The starting design is an antibody Fv set against human lysosomal thioesterase PPT2, where it covers a surface of helices and loops. Every structure and outcome here is computed, and none rests on measurement.

Target sequence: SYKPVIVVHGLFDSSYSFRHLLEYINETHPGTVVTVLDLFDGRESLRPLWEQVQGFREAVVPIMAKAPQGVHLICYSQGGLVCRALLSVMDDHNVDSFISLSSPQMGQYGDTDYLKWLFPTSMRSNLYRICYSPWGQEFSICNYWHDPHHDDLYLNASSFLALINGERDHPNATVWRKNFLRVGHLVLIGGPDDGVITPWQSSFFGFYDANETVLEMEEQLVYLRDSFGLKTLLARGAIVRCPMAGISHTAWHSNRTLYETCIEPWLS

Starting design: VH: QVQLVQSGAEVKKPGSSVKVSCKASGGTFSDYAISWVRQAPGQGLEYLGYIIPIFGTANYNEKFKGRVTITADKSTSTAYMELSSLRSEDTAVYYCARVDYTEFGSYGMDVWGQGTMVTVSS VL: DVVMTQSPLSLPVTLGQPASISCRSSQSLVYDDGNTYLNWFQQRPGQSPRRLIYKVSNRDSGVPDRFSGSGSGTDFTLKISRVEAEDVGVYYCMQGTHWPYTFGQGTKLEIK

Computed backbone of the complex, before any changes:
């Protein structure tokens, strides 16, 4: 039989968005128990990410306990950051495949859909003023906002991303790295036509330098220092990169070719 | 120059709800947060919550969660606070206040509305 | 919730004399960015609160230089070097570091 699959949704999302993914899993892996977590739906997805991590942790504990052989995580968009933090804080997780489906793993420096209506050209250059404040850090978007032109503010003010990436000192960093390294596979999915994740290479742990030139994962300081285990995972052959063009942000969980190519092989 | 103008005083019965408006003029509405603070007669100040209009959602003091709803309408530059299941101890002046993000390092409630008296009596 | 404790709660002062108001927090107000989000507000009788001081010691525009703020960590002070008749009112400290943001009880300044 197949390992259970746990699905974690993204910003402004709910469990219904994954109905097609559930169909694909049922067709290729019949009998697989799939749980799409129905927490922090819609506007509740703007709650601080550490609050979301705590809530999702409470939900996954009984599922993992019933499956001593292990589970898989499929985590979409903002949900991929929740899942990575979850894997860091749980010393007893039994996750085999962590499938990160177009997630802003190194951060976001681009407008969301609702920001585009208001300030499509200037908002990303000004959002740091909101986000790098106590008031802004109470919202999930600001927890992973990463302005490459204000990196000192990011490093000092980010209450989530700078910590789970090991970009700012934290007493638990060594334990978090150890816990994350218990994962069997890290499957990174994303692509250039996503339209929301900015830069799209954030889904592969790439990100902008100060000139907005994308540095790939292997060029990032967090990789070179092995801050949370990326270099170790890559050396083990545990990182799978699965880029796919032609898929918009809302279509990753409803594209059969993407599922068959990038997800299906990792659902043992 | 930013001004916050609130709706007028209200007298309500216990169990009902009240919705107070706060219209901002001057500046760009999406550049600030709008806070809601109340003051019972002869008492100090109590923070209810705030909204960042560009995110379209609010952060609530847990003490009031479930009874307070804070919203914003960007097209009219107006924030709203609705308090439901009113009790006599909710009698207070309700203020909105701006948190300005346009100056680096100058965060806080620098502009306040005139206040809205809400009286809850049977 | 962070408890903000002001002293004194009532402060009668002779015109032209200095006044000092203390504010203590139940935990450090230093935020991860190195800033301390401690504010002082003045509420004159019958009026809305007005911010005087932000981030411990920065005066708002239009606030007279006889008002000054100081302190660090958990202990903060608002000083008025020469009290004027227009300074009558209630003064509140407020912390903006830890959600939910909280106010002190208020200090009522009166002229003797």

Binder residues are marked HC (heavy chain) or LC (light chain) and numbered sequentially along each chain, not by an antibody scheme. Unmarked residues belong to the target.

Target Trp135 lies among HC Tyr50, HC Val99, HC Tyr101, HC Tyr107, LC Tyr37 and LC Tyr101. In CDR-H2, HC Ile52, HC Ile54 and HC Phe55 cover a hydrophobic patch that includes Phe119, Ile130 and Phe139. HC Asn59 hydrogen-bonds to Arg47 and Glu138, and LC Asp32 forms a salt bridge with Arg168. This is the initial working design, and each mutant is built on the working design of the moment.

Versus the working design, HC S30W/I54V/G108L is predicted to bind far worse. HC Ser30 and HC Gly108 only graze Ile130 and Trp135, respectively, and both become much bulkier, while valine shortens the side chain that rests on Phe119 and Met123. The mutant has no reliable placement on the target, so its contacts cannot say which substitution is responsible.

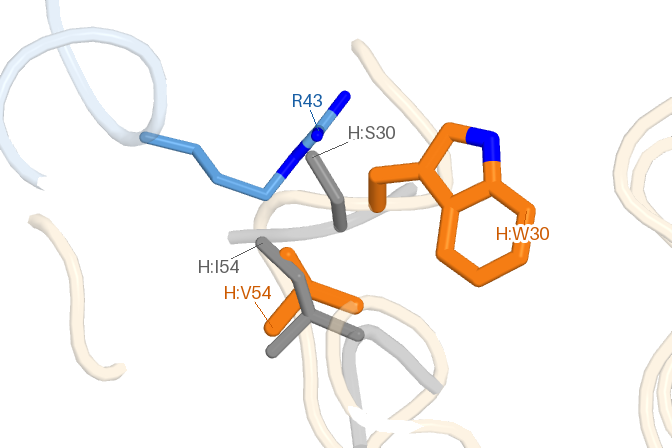
HC I54V/S30W and target Arg43, with the old binder laid onto the new pose, old side chains in gray, new ones in orange and the target in blue. In every panel, a dashed line is a polar contact in that particular model; the text counts only contacts that most of the models share.

Carrying HC I54F/F55Y/Y101E, the binder is severely impaired in predicted binding. The substitutions enlarge HC Ile54, add a hydroxyl to the ring lying against Ile130, Phe139, Ile141 and Cys142, and replace an aromatic neighbor of Trp135 with a carboxylate. Burying polar groups on such surfaces may be costly, but the pose is again too uncertain to confirm this.

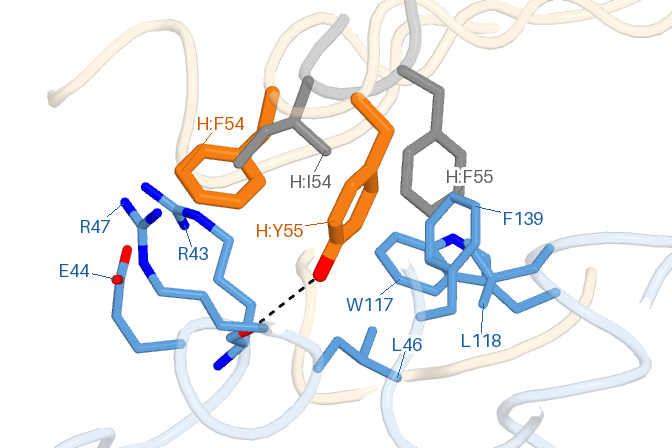
HC F55Y/I54F, with the old binder laid onto the new pose, and target residues including Arg43, Trp117, Leu118 and Phe139.

Predicted binding strength for HC D31S/F104Y with LC D32E is higher than for the working design. LC Glu32 keeps the salt bridge to Arg168 with a longer side chain. HC position 31 has no stable contact before or after, HC Tyr104 gives up the phenylalanine's contact with Leu153, and HC Phe55 leaves Ile130. These contacts do not explain the gain. All three substitutions are carried forward.

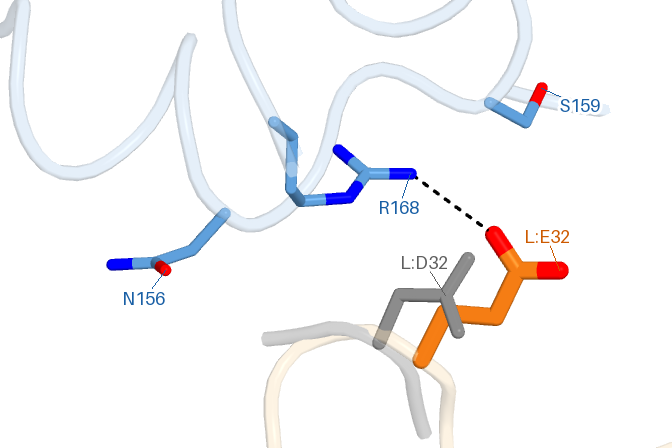
LC D32E with target Asn156, Ser159 and Arg168.

As a result of HC Y101W/Y104F, modelled affinity toward the target is lost. In CDR-H3, HC Tyr101 engages Arg129, whereas tryptophan also reaches Ile130 and Trp135 and hydrogen-bonds to Ser133. However, HC Tyr107 comes off Trp135, LC Tyr101 loses its bond to that residue's backbone, and HC Phe55 trades Ile141 for Phe119. The larger ring may gain its contacts at its neighbors' expense. The restored HC Phe104 finds no lasting partner.

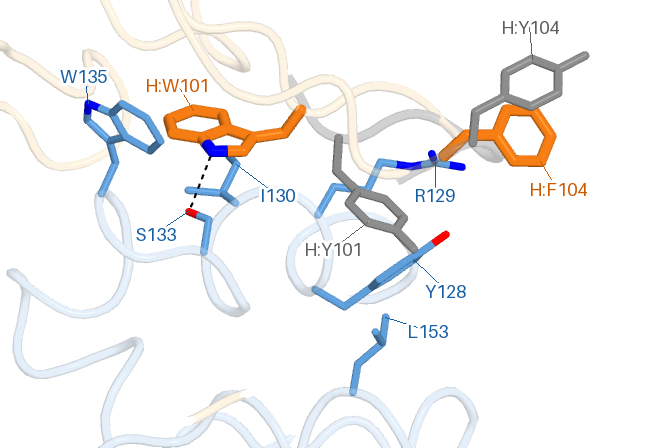
HC Y101W/Y104F with target residues including Arg129, Ser133, Trp135 and Leu153.

The mutant HC T57L with LC G96F is classed as affinity-reducing in the prediction. HC Leu57 adds Arg43 to the threonine's contacts with Leu46 and Phe139, and LC Phe96 in CDR-L3 presses on Trp135, which glycine hardly reaches. The binder shifts, separating HC Tyr50 from Phe139 and breaking the light chain's polar links to Arg168 and the Trp135 backbone. Despite new CDR-H2 contacts, the added bulk seems to disturb the overall fit.

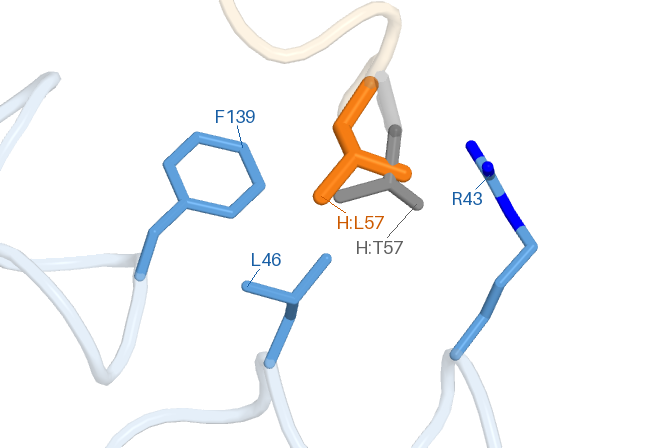
HC T57L with target Arg43, Leu46 and Phe139.

HC S31F/Y101F with LC Y31W greatly improves predicted binding. In CDR-L1, LC Tyr31 rests on Pro134 alone, while the broader indole spans Tyr132, Ser133, Pro134, Gln137 and Ala157. HC Phe101 lies on Ile130 and Trp135 instead of Arg129, a nonpolar setting suited to a ring without a hydroxyl. HC Phe31 reaches Met123 and Asn126, which serine does not, and HC Phe55 regains Ile130. Any of the three substitutions may contribute, and all enter the working design.

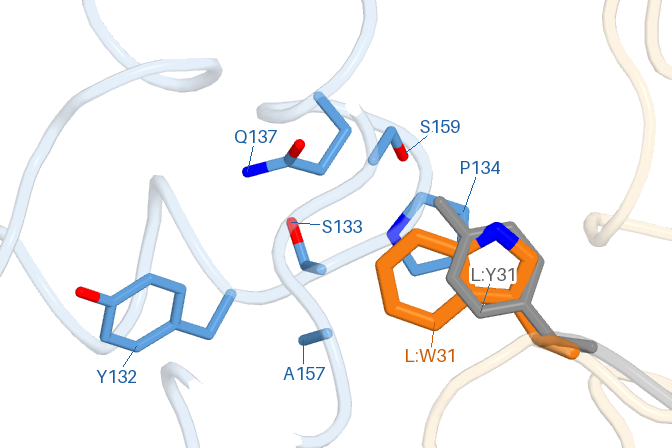
LC Y31W with target Tyr132, Ser133, Pro134, Gln137, Ala157 and Ser159.

Against the new working design, HC G56Q/V99I/G108F with LC G96M is expected to bind much worse. HC Gln56 keeps the glycine's backbone hydrogen bond to Arg43 and adds contact with Leu118. The other three substitutions all put larger side chains against Trp135, two of them in place of glycines that merely skim it, and LC Tyr101 loses its bond to the Pro134 backbone. Overfilling the space around Trp135 is a plausible cause, consistent with the earlier enlargements of HC Gly108 and LC Gly96.

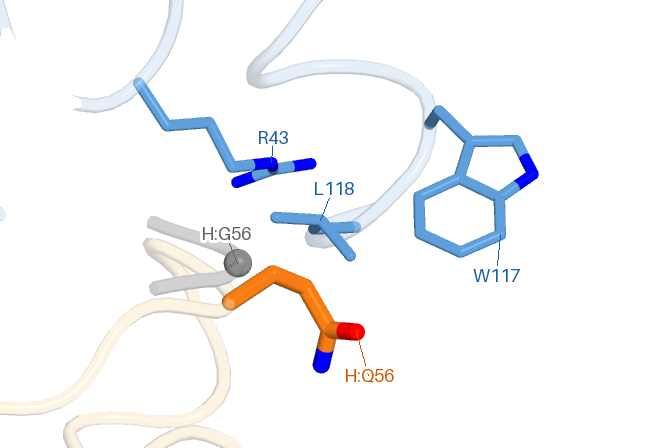
HC G56Q with target Arg43, Trp117 and Leu118.

With HC Y50M/G56Q and LC Y101F, the binder's computed binding is strongly impaired. HC Met50 still touches Trp135 and Phe139, and LC Phe101 still touches Trp135. Neither can replace the tyrosine hydrogen bonds, from HC Tyr50 to the Trp135 backbone and from LC Tyr101 to the backbones of Pro134 and Trp135. Removing both polar anchors with nothing in return probably hurts. HC Gln56 retains its bond to Arg43, although its share in the outcome is unresolved.

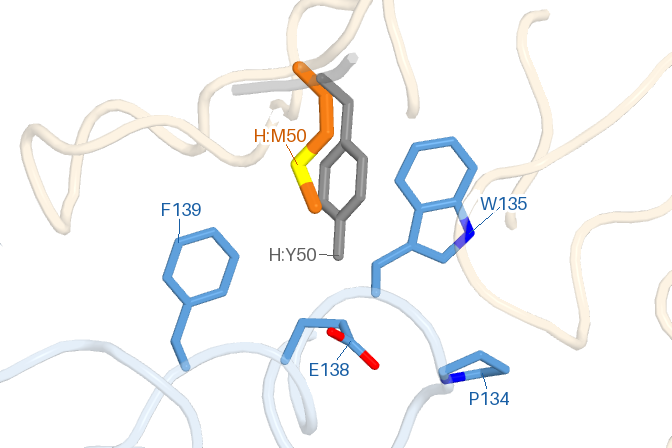
HC Y50M with target Pro134, Trp135, Glu138 and Phe139.

For HC F31S/T102D with LC E32R/N58D/H98R, modelled binding strength seems slightly higher than for the working design. LC Arg32 gives up the salt bridge and brings a like charge near Arg168, but it lies along Ala157 and Ser159 and hydrogen-bonds to the Ala157 backbone, which may compensate. HC Ser31 loses Met123 and Asn126, suggesting that the phenylalanine is dispensable. HC Asp102, like the threonine, only brushes Arg129, and LC positions 58 and 98 remain without stable contacts. Elsewhere, CDR-H3 gains contact with Ser133 and Pro134, and HC Lys74 bonds to the Trp117 backbone. All five substitutions are kept.

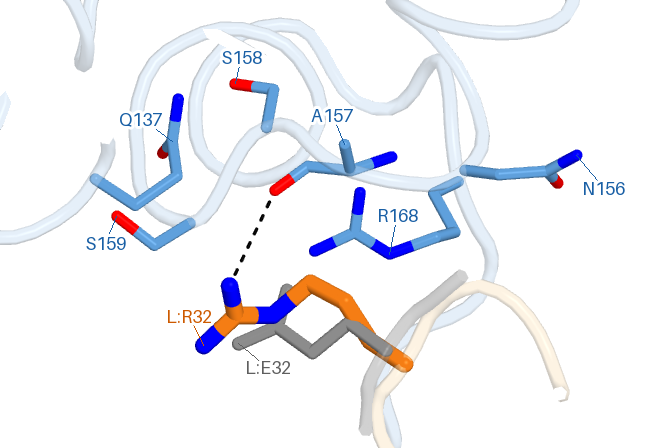
LC E32R with target residues including Asn156, Ala157, Ser159 and Arg168.

Through HC S31N/T57A with LC R98H/Y101R, a little predicted affinity is gained. LC Arg101 forfeits the tyrosine's backbone hydrogen bonds but stays against Trp135 and forms a salt bridge with Glu138, which now also accepts a hydrogen bond from HC Tyr50. Arginine's long stem and charged tip appear to suit this aromatic and acidic pair. HC Ala57 preserves contact with Leu46 and Phe139, HC Asn31 grazes Met123 and Ile130, and LC His98 has no steady partner. The HC Lys74 bond disappears. This mutant becomes the working design.

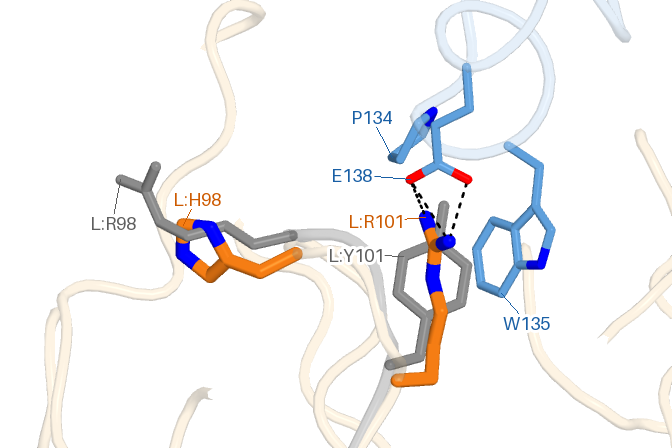
LC Y101R/R98H with target Pro134, Trp135 and Glu138.

The mutant HC N31S/G56E with LC G34S is computed to be roughly affinity-neutral. HC Glu56 holds Arg43 through its backbone, as glycine does, and its carboxylate adds no salt bridge. HC Ser31 stays marginal, and LC position 34 has no stable contact in either form. HC Phe55 gains a backbone bond to Arg43 but leaves Phe139. The working design stands.

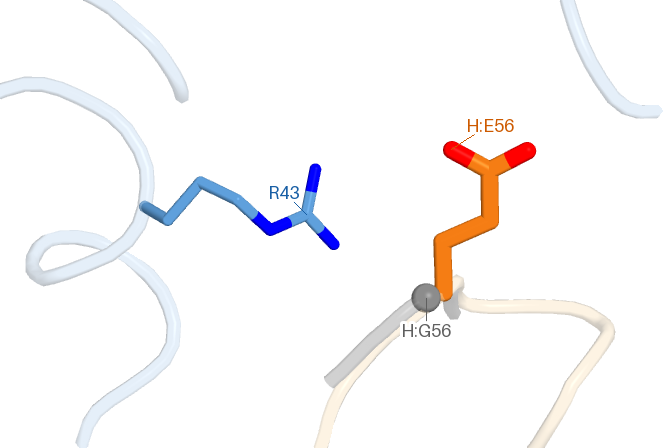
HC G56E with target Arg43.

HC N31S/D102G has no appreciable effect on predicted binding. HC Ser31 loses the asparagine's faint contacts, HC Gly102 skims Arg129 as the aspartate does, and Leu115 passes from HC Ile54 to HC Phe55. The negative charge at HC position 102 therefore seems to contribute little. Neither substitution is kept.

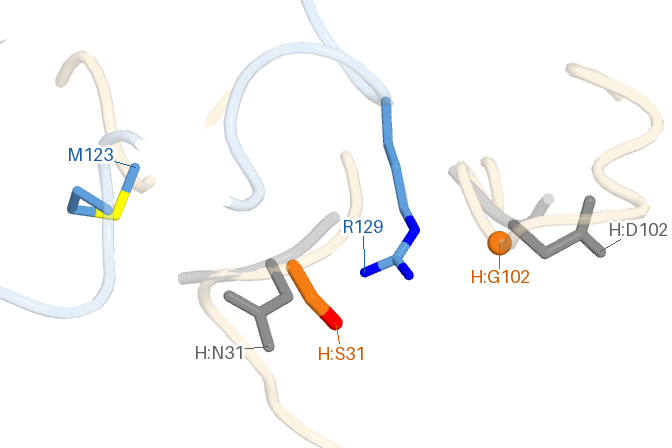
HC N31S/D102G with target Met123 and Arg129.

Compared with the working design, HC N31S/A58V is predicted to bind about equally well. Valine, like alanine, stays at the fringe of Arg47 and Phe139, so its extra methyl groups apparently find little to cover, and HC Ser31 scarcely reaches Ile130. Nearby contacts rearrange, with HC Phe55 exchanging Ile130 and Phe139 for Cys131. The mutant is set aside.

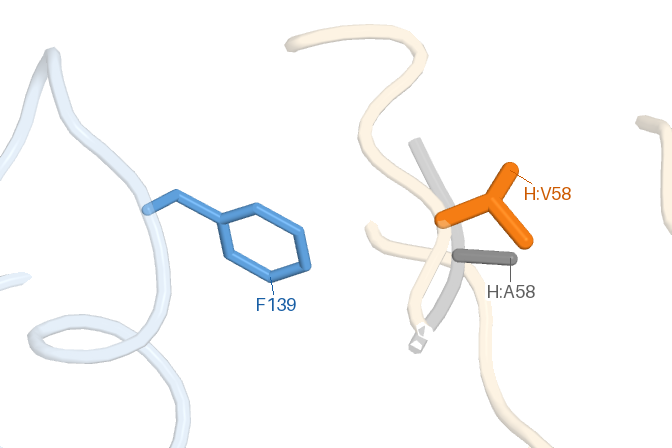
HC A58V with target Phe139.

Carrying HC N31S/N59T, the binder is essentially unchanged in modelled binding. HC Thr59 loses the asparagine's hydrogen bonds to Arg47 and Glu138 and only brushes Phe139, while HC position 31 remains peripheral. Those bonds may be worth little more than the bonds to water that could replace them. The working design is retained.

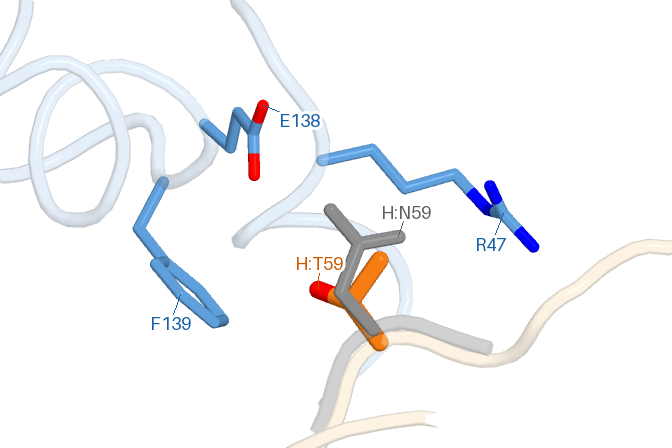
HC N59T with target Arg47, Glu138 and Phe139.

The best design overall carries HC D31N/T57A/Y101F/T102D/F104Y and LC Y31W/D32R/N58D/Y101R. It is predicted to bind far better than the starting design, and its interface is modelled with confidence.

Final design: VH: QVQLVQSGAEVKKPGSSVKVSCKASGGTFSNYAISWVRQAPGQGLEYLGYIIPIFGAANYNEKFKGRVTITADKSTSTAYMELSSLRSEDTAVYYCARVDFDEYGSYGMDVWGQGTMVTVSS VL: DVVMTQSPLSLPVTLGQPASISCRSSQSLVWRDGNTYLNWFQQRPGQSPRRLIYKVSDRDSGVPDRFSGSGSGTDFTLKISRVEAEDVGVYYCMQGTHWPRTFGQGTKLEIK

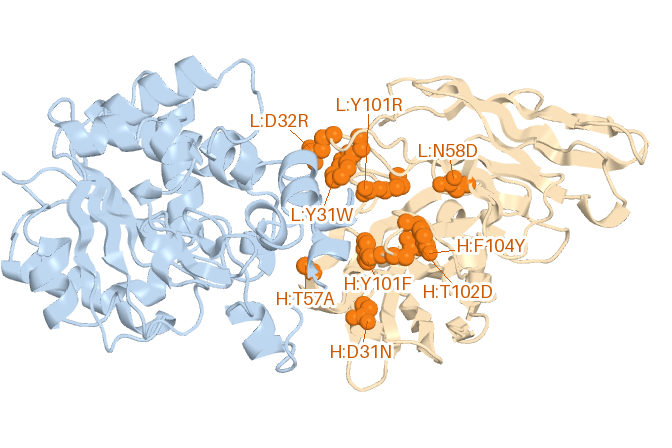
The whole final complex, with the target in pale blue, the binder in pale orange and side chains that differ from the start as orange spheres.

The predictions favor a binder that surrounds target Trp135 without crowding it, using HC Tyr50, HC Val99, HC Phe101 and HC Tyr107. Polar anchoring accompanies this packing: the HC Tyr50 hydroxyl reaches the Trp135 backbone, and LC Arg101 pairs with Glu138. They also favor hydrophobic side chains at HC positions 52, 54 and 55 over the patch containing Phe119, Ile130 and Phe139, a small residue at HC position 57, and a broad aromatic at LC position 31 across Tyr132 to Pro134. LC position 32 accepts either charge, and HC positions 31, 58, 59 and 102 appear tolerant.

The predictions disfavor bulk at HC Gly108 or LC Gly96, tryptophan or glutamate at HC position 101, and nonpolar replacements at HC position 50 and LC position 101 together. Both mutants that alter HC Ile54 also fare poorly. Because every mutant combines substitutions, these preferences for individual positions remain inferences.